A binder for the putative pterin-4-alpha-carbinolamine dehydratase of Actinomycetes faces a mixed chemical problem. The site combines a greasy helix face, a strand edge with exposed backbone groups, and a polar patch rich in histidine. Covering nonpolar surface is generally favorable, but polar groups that lose their water need new partners.

Target sequence: MAELLDQDAIDDALTARAGWSGDPARLTRSIEFADFLTAVEFVGRLAPRCEDLDHHPDLDLRWRRVDVSLTTHSAGGVTAKDVELAGVVDEVAAGLPLAGG

Starting minibinder, 84 residues: GSKEREVVEFEYGGFRVRITIERLEEDEDEEEEEEDRRILRAFLRLVALWIRAKGKKGDDDDEFTLTLYSKKYRVTLQMERIEQ

In silico complex, binder last:
């Protein structure tokens, strides 16, 4: 059974995750890449990582920006799996050129 | 110009899959049309990839949404686990 995180647990978990915001409903990060094709590449690279993890974000790709939203819909909020996935998102993004250098 | 909307629904891997393709603007010329077709193809490739990534046995969540925007298109993939 996935256990929901409260705000204190989320705040602690996100201490090392600059760029992420969160509350018990969802974790979010907006990532701006160098260009549109880089944003497309990010979304493509993320898929097999989520497949291996058996956990998936909600994603919104607009131009060169990707808005990532993490929650465990079946549990009704943020769980430890969402925190783990945030780390995977950060790892994939770090391998790609971001806007502004 | 006029907007167009196409919806495809089917089942895959225990999920109900809905793909919505909306054309938001008309192409101004042939160069724009070619670029838009390339972008749409890239979007549909992403959609297929995520359907496979989400629609496998053992996935731990009931819902997934991927939304892809360009100047001319909005493509939305929605997946919901089918209840017994």
């Amino acid at each position: 059974m996935a256990e929901l995180l409260d705000q204190d647990a989320i705040d602690d978990a996100l201490t090392a995750r600059a760029g992420w915001s969160g509350d018990p409903a969802r974790l979010t990060r907006s990532i701006e890449f160098a260009d549109f094709l880089t944003a497309v590449e990010f979304v493509g690279r993320l898929a097999p990582r989520c497949e291996d993890l058996d956990h998936h974000p909600d994603l919104d790709l607009r131009w060169r920006r990707v808005d990532v939203s993490l929650t465990t819909h079946s549990a009704g909020g943020v769980t430890a799996k969402d925190v783990e996935l945030a780390g995977v998102v950060d790892e994939v993004a770090a391998g790609l050129p971001l806007a502004g250098g | 110009g006029s907007k167009e909307r196409e919806v495809v629904e089917f089942e895959y891997g225990g999920f109900r899959v809905r793909i919505t393709i909306e054309r938001l603007e008309e192409d101004e010329d042939e160069e724009e049309e070619e670029e838009d077709r390339r972008i749409l193809r890239a979007f549909l490739r992403l959609v297929a990839l995520w359907i496979r990534a989400k629609g496998k046995k053992g996935d731990d969540d009931d819902e997934f949404t991927l939304t892809l925007y360009s100047k001319k298109y909005r493509v939305t993939l929605q997946m919901e686990r089918i209840e017994q």

Both the structures and the effects of substitutions are inferred computationally, not measured. Initially, the binder's first helix lies against the target's Phe36 to Cys50, the following loop reaches target His55, His56 and His73, and its third strand pairs with target Leu59 and Leu61. Each variant is made from, and compared with, the best design so far.

Would a binder with lysine 54 to tyrosine and leucine 68 to aspartate be preferred for engaging the target?

Result: No, the starting design is predicted to bind far better. Its Lys54 rests against target His56 and its Leu68 against target Leu61, whereas the variant cannot be placed reliably. A charge beside that leucine is plausibly costly, though the tyrosine may contribute.

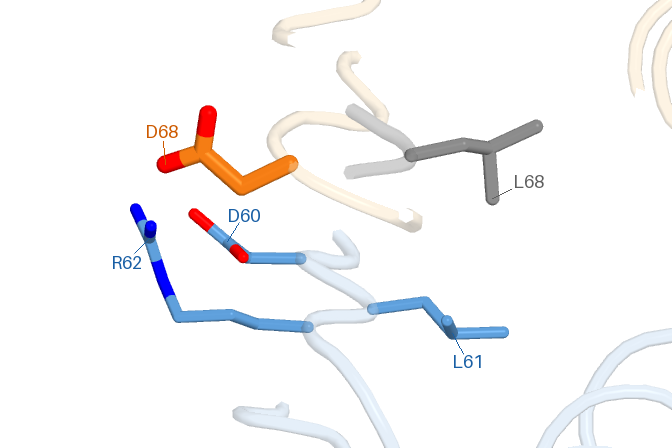
Leucine 68 to aspartate, overlaid on the earlier pose, with the old side chain gray, the new one orange and target Asp60, Leu61 and Arg62 blue. In every panel, a dashed line is a polar contact in that particular model; a bond that most other predictions lack is treated as absent in the text.

Do phenylalanine 43 to leucine and aspartate 59 to glutamate leave binding increased, decreased or unchanged?

Result: Predicted binding is greatly decreased. Binder Phe43 originally meets target Phe36, and binder Asp59 hydrogen-bonds to target His56. Both substitutions look conservative, yet no dependable pose emerges, so shape and reach may matter.

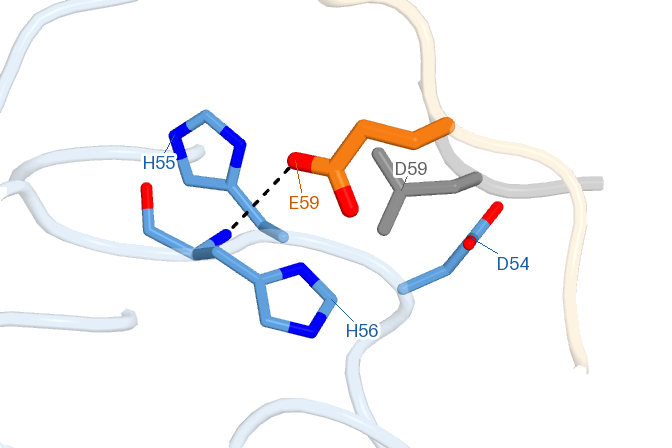
Aspartate 59 to glutamate, beside target Asp54, His55 and His56.

Do aspartate 59 to threonine and aspartate 60 to glutamate push affinity up or down?

Result: Far down, in the prediction. Binder Glu60 gains a salt bridge to target Lys81, but the loop gives up hydrogen bonds to target Asp54, His55, His56 and His73. The ion pair apparently cannot compensate.

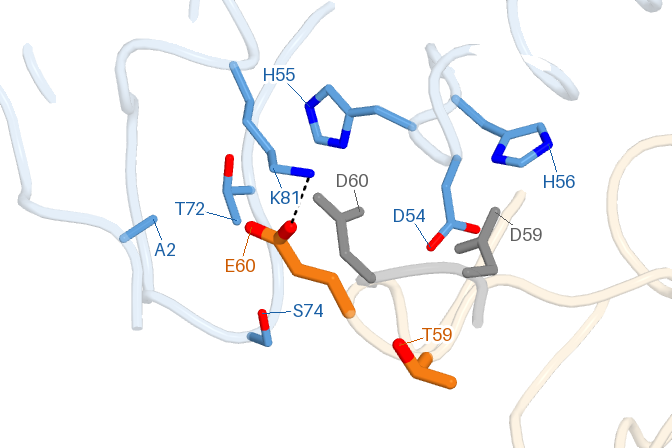
Aspartate 59 to threonine and aspartate 60 to glutamate, near target Asp54, His56 and Lys81.

Does combining aspartate 61 to glutamine, phenylalanine 64 to serine and threonine 67 to arginine help or hurt?

Result: It hurts predicted binding. Binder Gln61 rearranges the loop's hydrogen bonds, and Arg67 forms a salt bridge with target Asp60. However, the small serine gives up most of the ring's contact with target His56 and Pro57, which may outweigh that gain.

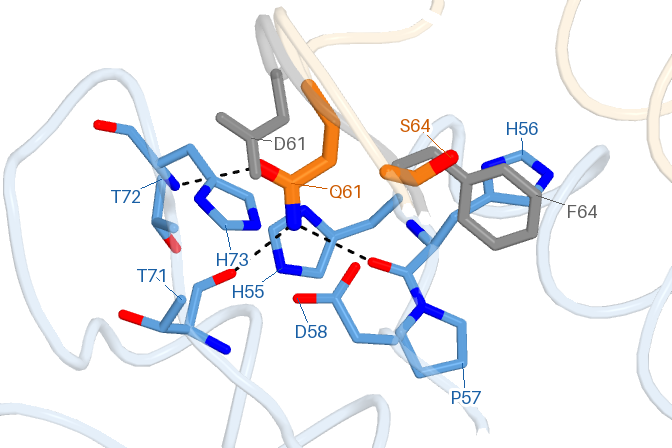
Aspartate 61 to glutamine and phenylalanine 64 to serine, with target His56, Pro57 and His73.

What happens to affinity with aspartate 61 to serine, aspartate 62 to leucine and leucine 66 to valine?

Result: Computed affinity falls sharply. Beforehand, binder Asp61 hydrogen-bonds to target His73 and Ser74, Asp62 grazes target Ser74, and Leu66 covers target Leu59. The new arrangement is too uncertain to show which change matters.

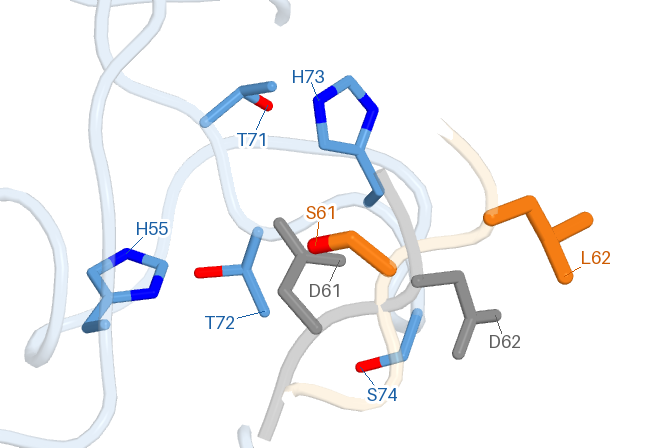
Aspartate 61 to serine and aspartate 62 to leucine, near target His73 and Ser74.

Would leucine 49 to phenylalanine with aspartate 61 to glutamate be preferred?

Result: No, the starting design is expected to bind much better. Its Leu49 fits against target Gly44 and Ala47, where a ring might crowd, and glutamate could overshoot the aspartate's partners, target His73 and Ser74. Without a trustworthy pose, both ideas remain guesses.

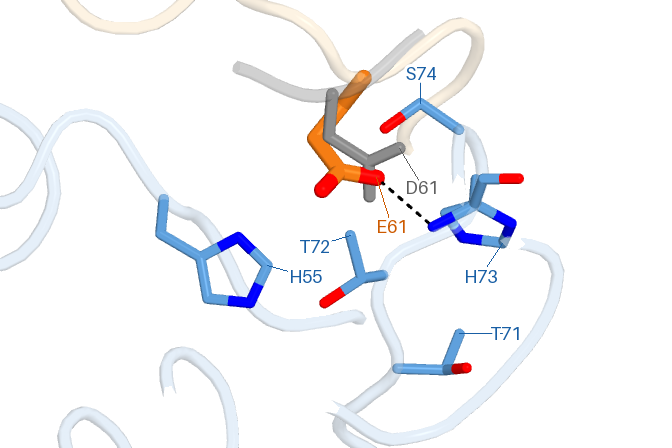
Aspartate 61 to glutamate, beside target Thr72, His73 and Ser74.

Is binding increased, decreased or unchanged by alanine 42 to isoleucine and threonine 67 to arginine?

Result: Modelled binding is increased, and both substitutions carry forward. Binder Ile42 reaches target Val40, where alanine makes no consistent contact. Arg67 keeps the strand pairing and adds a salt bridge to target Asp60. Added nonpolar burial and complementary charge could each contribute.

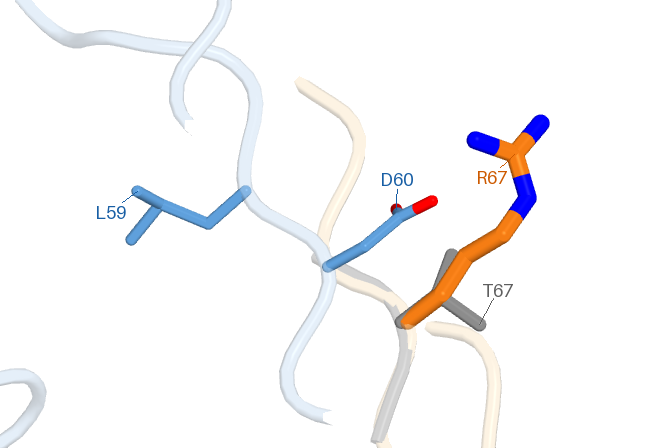
Threonine 67 to arginine, opposite target Leu59 and Asp60.

Which way do aspartate 61 to asparagine, phenylalanine 64 to serine and serine 70 to histidine push affinity?

Result: Down, as predicted here. Binder His70 finds target Phe36 and Trp63, but Asn61 shifts the loop's hydrogen bonds and Ser64 trades packing against target Pro57 for a hydrogen bond. Binder Trp50 also loses some contact, suggesting a less well seated helix.

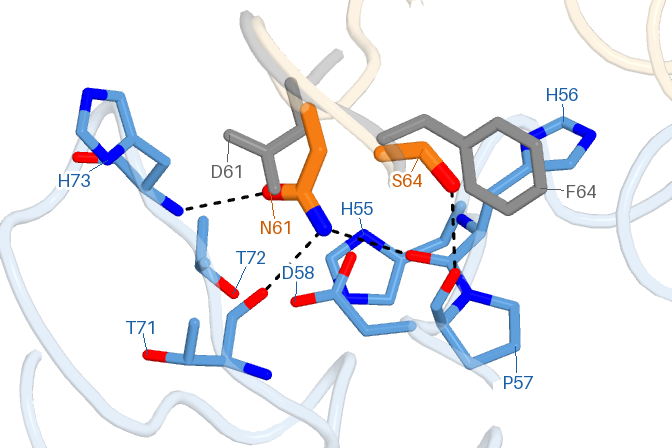
Aspartate 61 to asparagine and phenylalanine 64 to serine, with target Pro57, Thr71 and His73.

Do isoleucine 42 to methionine, leucine 46 to phenylalanine and glycine 58 to lysine help or hurt?

Result: They hurt predicted binding badly, leaving no credible pose. Binder Ile42 and Leu46 previously share target Val40, while Gly58 skims target Asp54. The new side chains might crowd the helix face or restrict the loop.

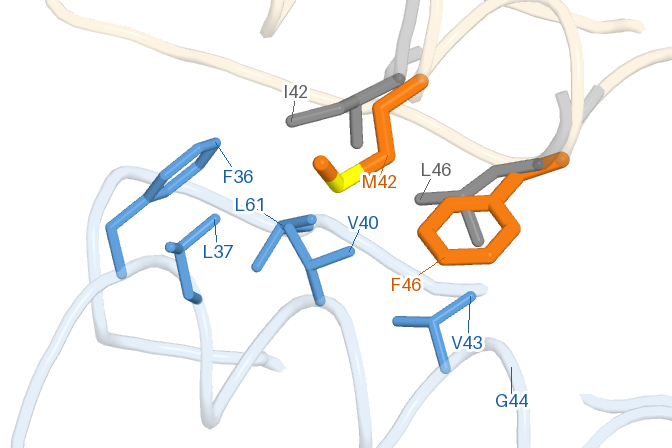
Leucine 46 to phenylalanine and isoleucine 42 to methionine, facing target Val40 and Val43.

What happens to affinity with aspartate 61 to tyrosine and leucine 66 to methionine?

Result: Predicted affinity holds about steady, and the variant is not kept. Methionine still covers target Leu59. Tyrosine only brushes target Ser74, but binder Asp62 takes over contact with target His73, perhaps offsetting the loop's lost hydrogen bonds.

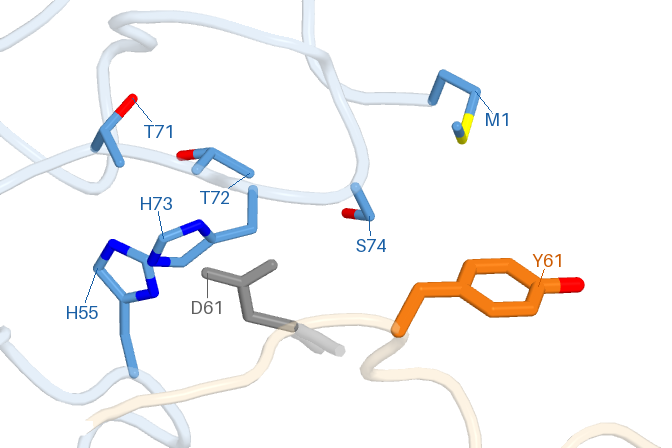
Aspartate 61 to tyrosine, near target Thr72, His73 and Ser74.

Would aspartate 61 to glutamine with leucine 66 to valine be preferred?

Result: No, the best design so far is predicted to bind far better. Its Asp61 holds target His73 and its Leu66 meets target Leu59; the variant's placement is unclear. Valine may be too short here, but is never tested alone.

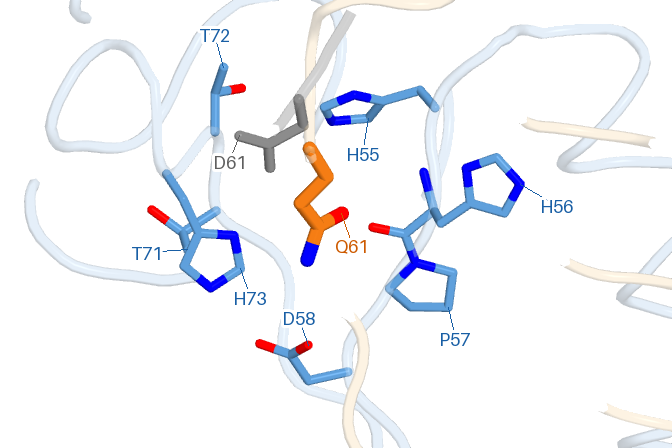
Aspartate 61 to glutamine, overlaid on the earlier pose near target His56, Thr71 and His73.

Do lysine 54 to arginine, leucine 66 to valine and arginine 67 to proline leave binding increased, decreased or unchanged?

Result: Computed binding is greatly decreased, with no reliable complex. Binder Arg67 pairs its backbone with target Leu59 and Leu61. Proline lacks the amide hydrogen for such pairing, a likely liability, though the other substitutions may add to it.

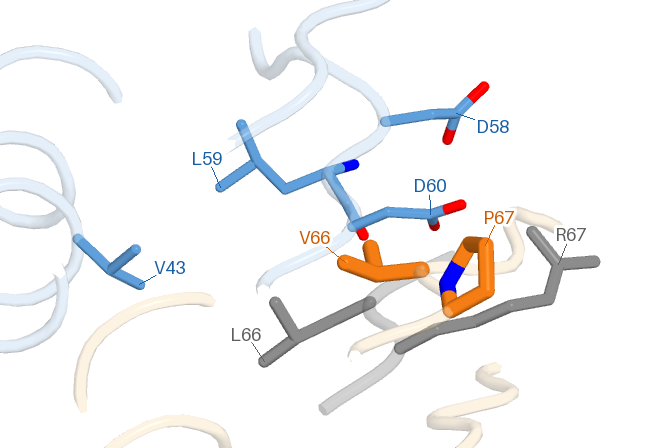
Arginine 67 to proline and leucine 66 to valine, overlaid on the earlier pose beside target Leu59 and Asp60.

Do alanine 53 to serine, tyrosine 69 to glutamate and serine 70 to histidine push affinity up or down?

Result: Up, in the prediction, and all three carry forward. On the binder helix, Ser53 adds hydrogen bonds to target His56 and the backbone of Ala47. On the strand, Glu69 gives up tyrosine's packing but extends backbone pairing to target Trp63, and His70 newly meets target Phe36 and Trp63. Together these gains apparently outweigh losing binder Arg67's salt bridge.

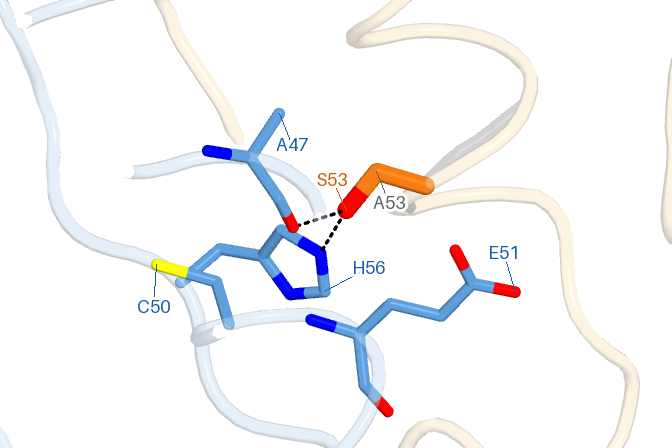
Alanine 53 to serine, among target Ala47, Cys50, Glu51 and His56.

Does tryptophan 50 to aspartate with histidine 70 to leucine help or hurt?

Result: It severely hurts modelled binding, and the pose becomes uncertain. Binder Trp50 fills a largely nonpolar pocket including target Val43, Leu46, Pro57 and Leu59, which probably suits a small charged group poorly. Replacing binder His70 beside target Phe36 and Trp63 may also matter.

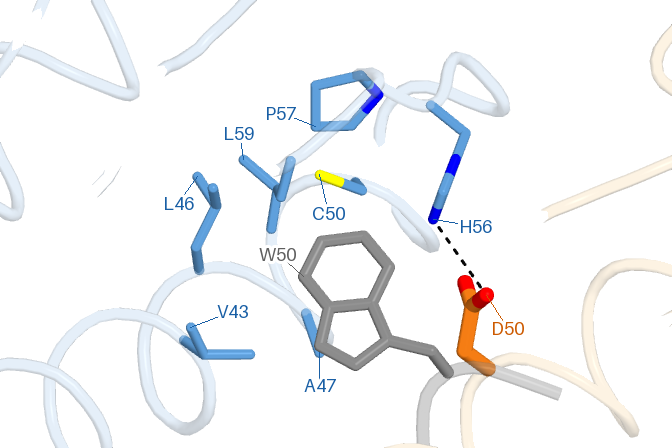
Tryptophan 50 to aspartate, among target Val43, Leu46, Pro57 and Leu59.

What happens to affinity with lysine 56 to alanine and phenylalanine 64 to isoleucine?

Result: Expected affinity stays about level, and neither substitution is kept. Alanine loses the salt bridge to target Glu51, while isoleucine retains contact with target His56 but not Pro57. New loop contacts, including a salt bridge from binder Lys57 to target Asp54, may compensate.

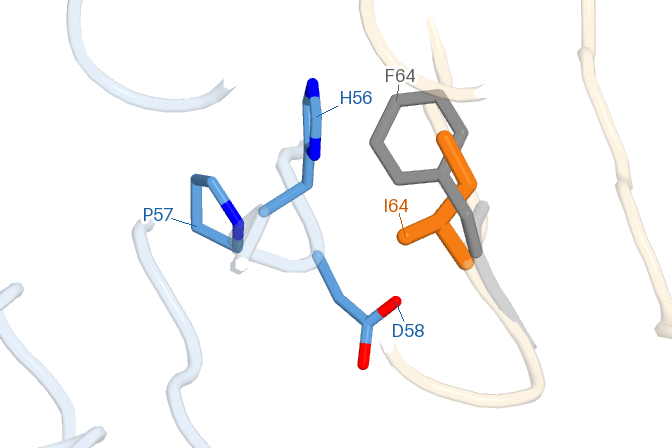
Phenylalanine 64 to isoleucine, beside target His56, Pro57 and Asp58.

Would tryptophan 50 to methionine with serine 53 to alanine be preferred?

Result: No, the best design so far is predicted to bind better. Of tryptophan's many partners, methionine keeps only target Ala47, and the hydrogen bond to target Val43 disappears. Alanine also forfeits serine's hydrogen bonds. Nonpolar character alone seems insufficient here.

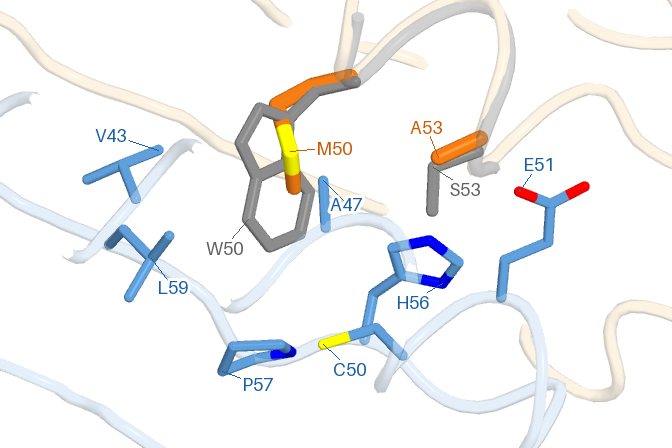
Tryptophan 50 to methionine and serine 53 to alanine, with target Val43, Ala47 and His56.

Is binding increased, decreased or unchanged by lysine 54 to threonine, aspartate 62 to methionine and leucine 68 to isoleucine?

Result: Predicted binding is decreased. Binder Met62 adds contact with target His73, and Ile68 still meets target Leu61. However, Thr54 lacks the earlier backbone hydrogen bond to target His56, and binder Trp50 and Ser53 lose theirs to the target's backbone, suggesting a shifted helix.

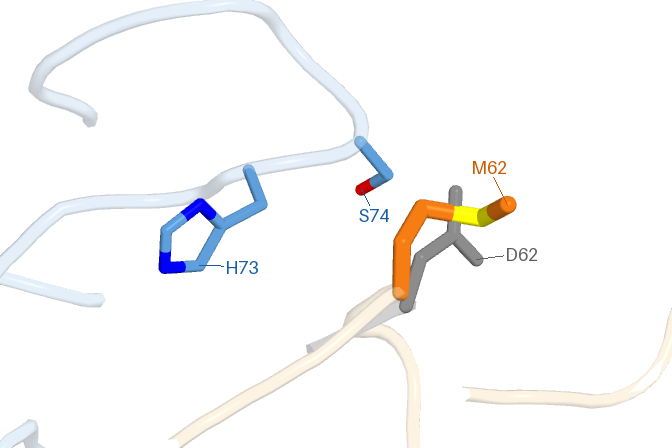
Aspartate 62 to methionine, beside target His73 and Ser74.

The best design overall carries alanine 42 to isoleucine, alanine 53 to serine, threonine 67 to arginine, tyrosine 69 to glutamate and serine 70 to histidine. It is predicted to bind better than the start, through a confidently modelled interface.

Final sequence: GSKEREVVEFEYGGFRVRITIERLEEDEDEEEEEEDRRILRIFLRLVALWIRSKGKKGDDDDEFTLRLEHKKYRVTLQMERIEQ

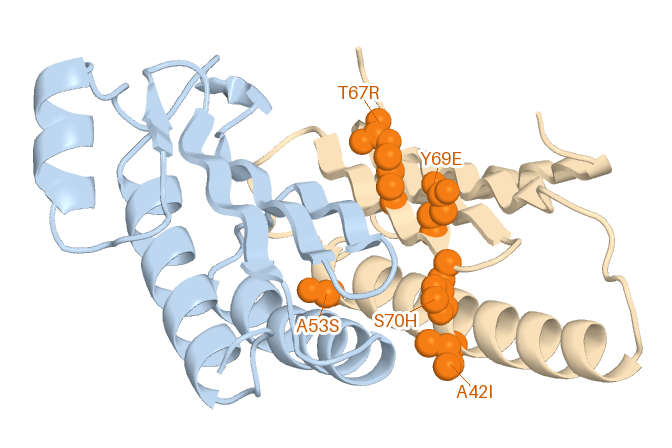
The final complex, with the target pale blue, the binder pale orange and the substituted side chains as orange spheres.

The predictions favor a binder helix centered on Trp50, whose ring offers both bulk and a hydrogen bond. Nonpolar residues at binder positions 39, 42, 43, 46 and 49 cover the target helix, and small, polar Ser53 suits target Ala47 and His56. Along the binder strand, they favor unbroken backbone pairing, sizeable nonpolar side chains at 64, 66 and 68, and histidine at 70 beside the target's aromatic residues. Loop aspartates at 59 to 61 suit the histidine patch, and replacing them usually accompanies weaker predicted binding. Although no substitution is tested alone, the predictions argue against charges at 50 or 68, serine at 64, valine at 66 and proline in the paired strand.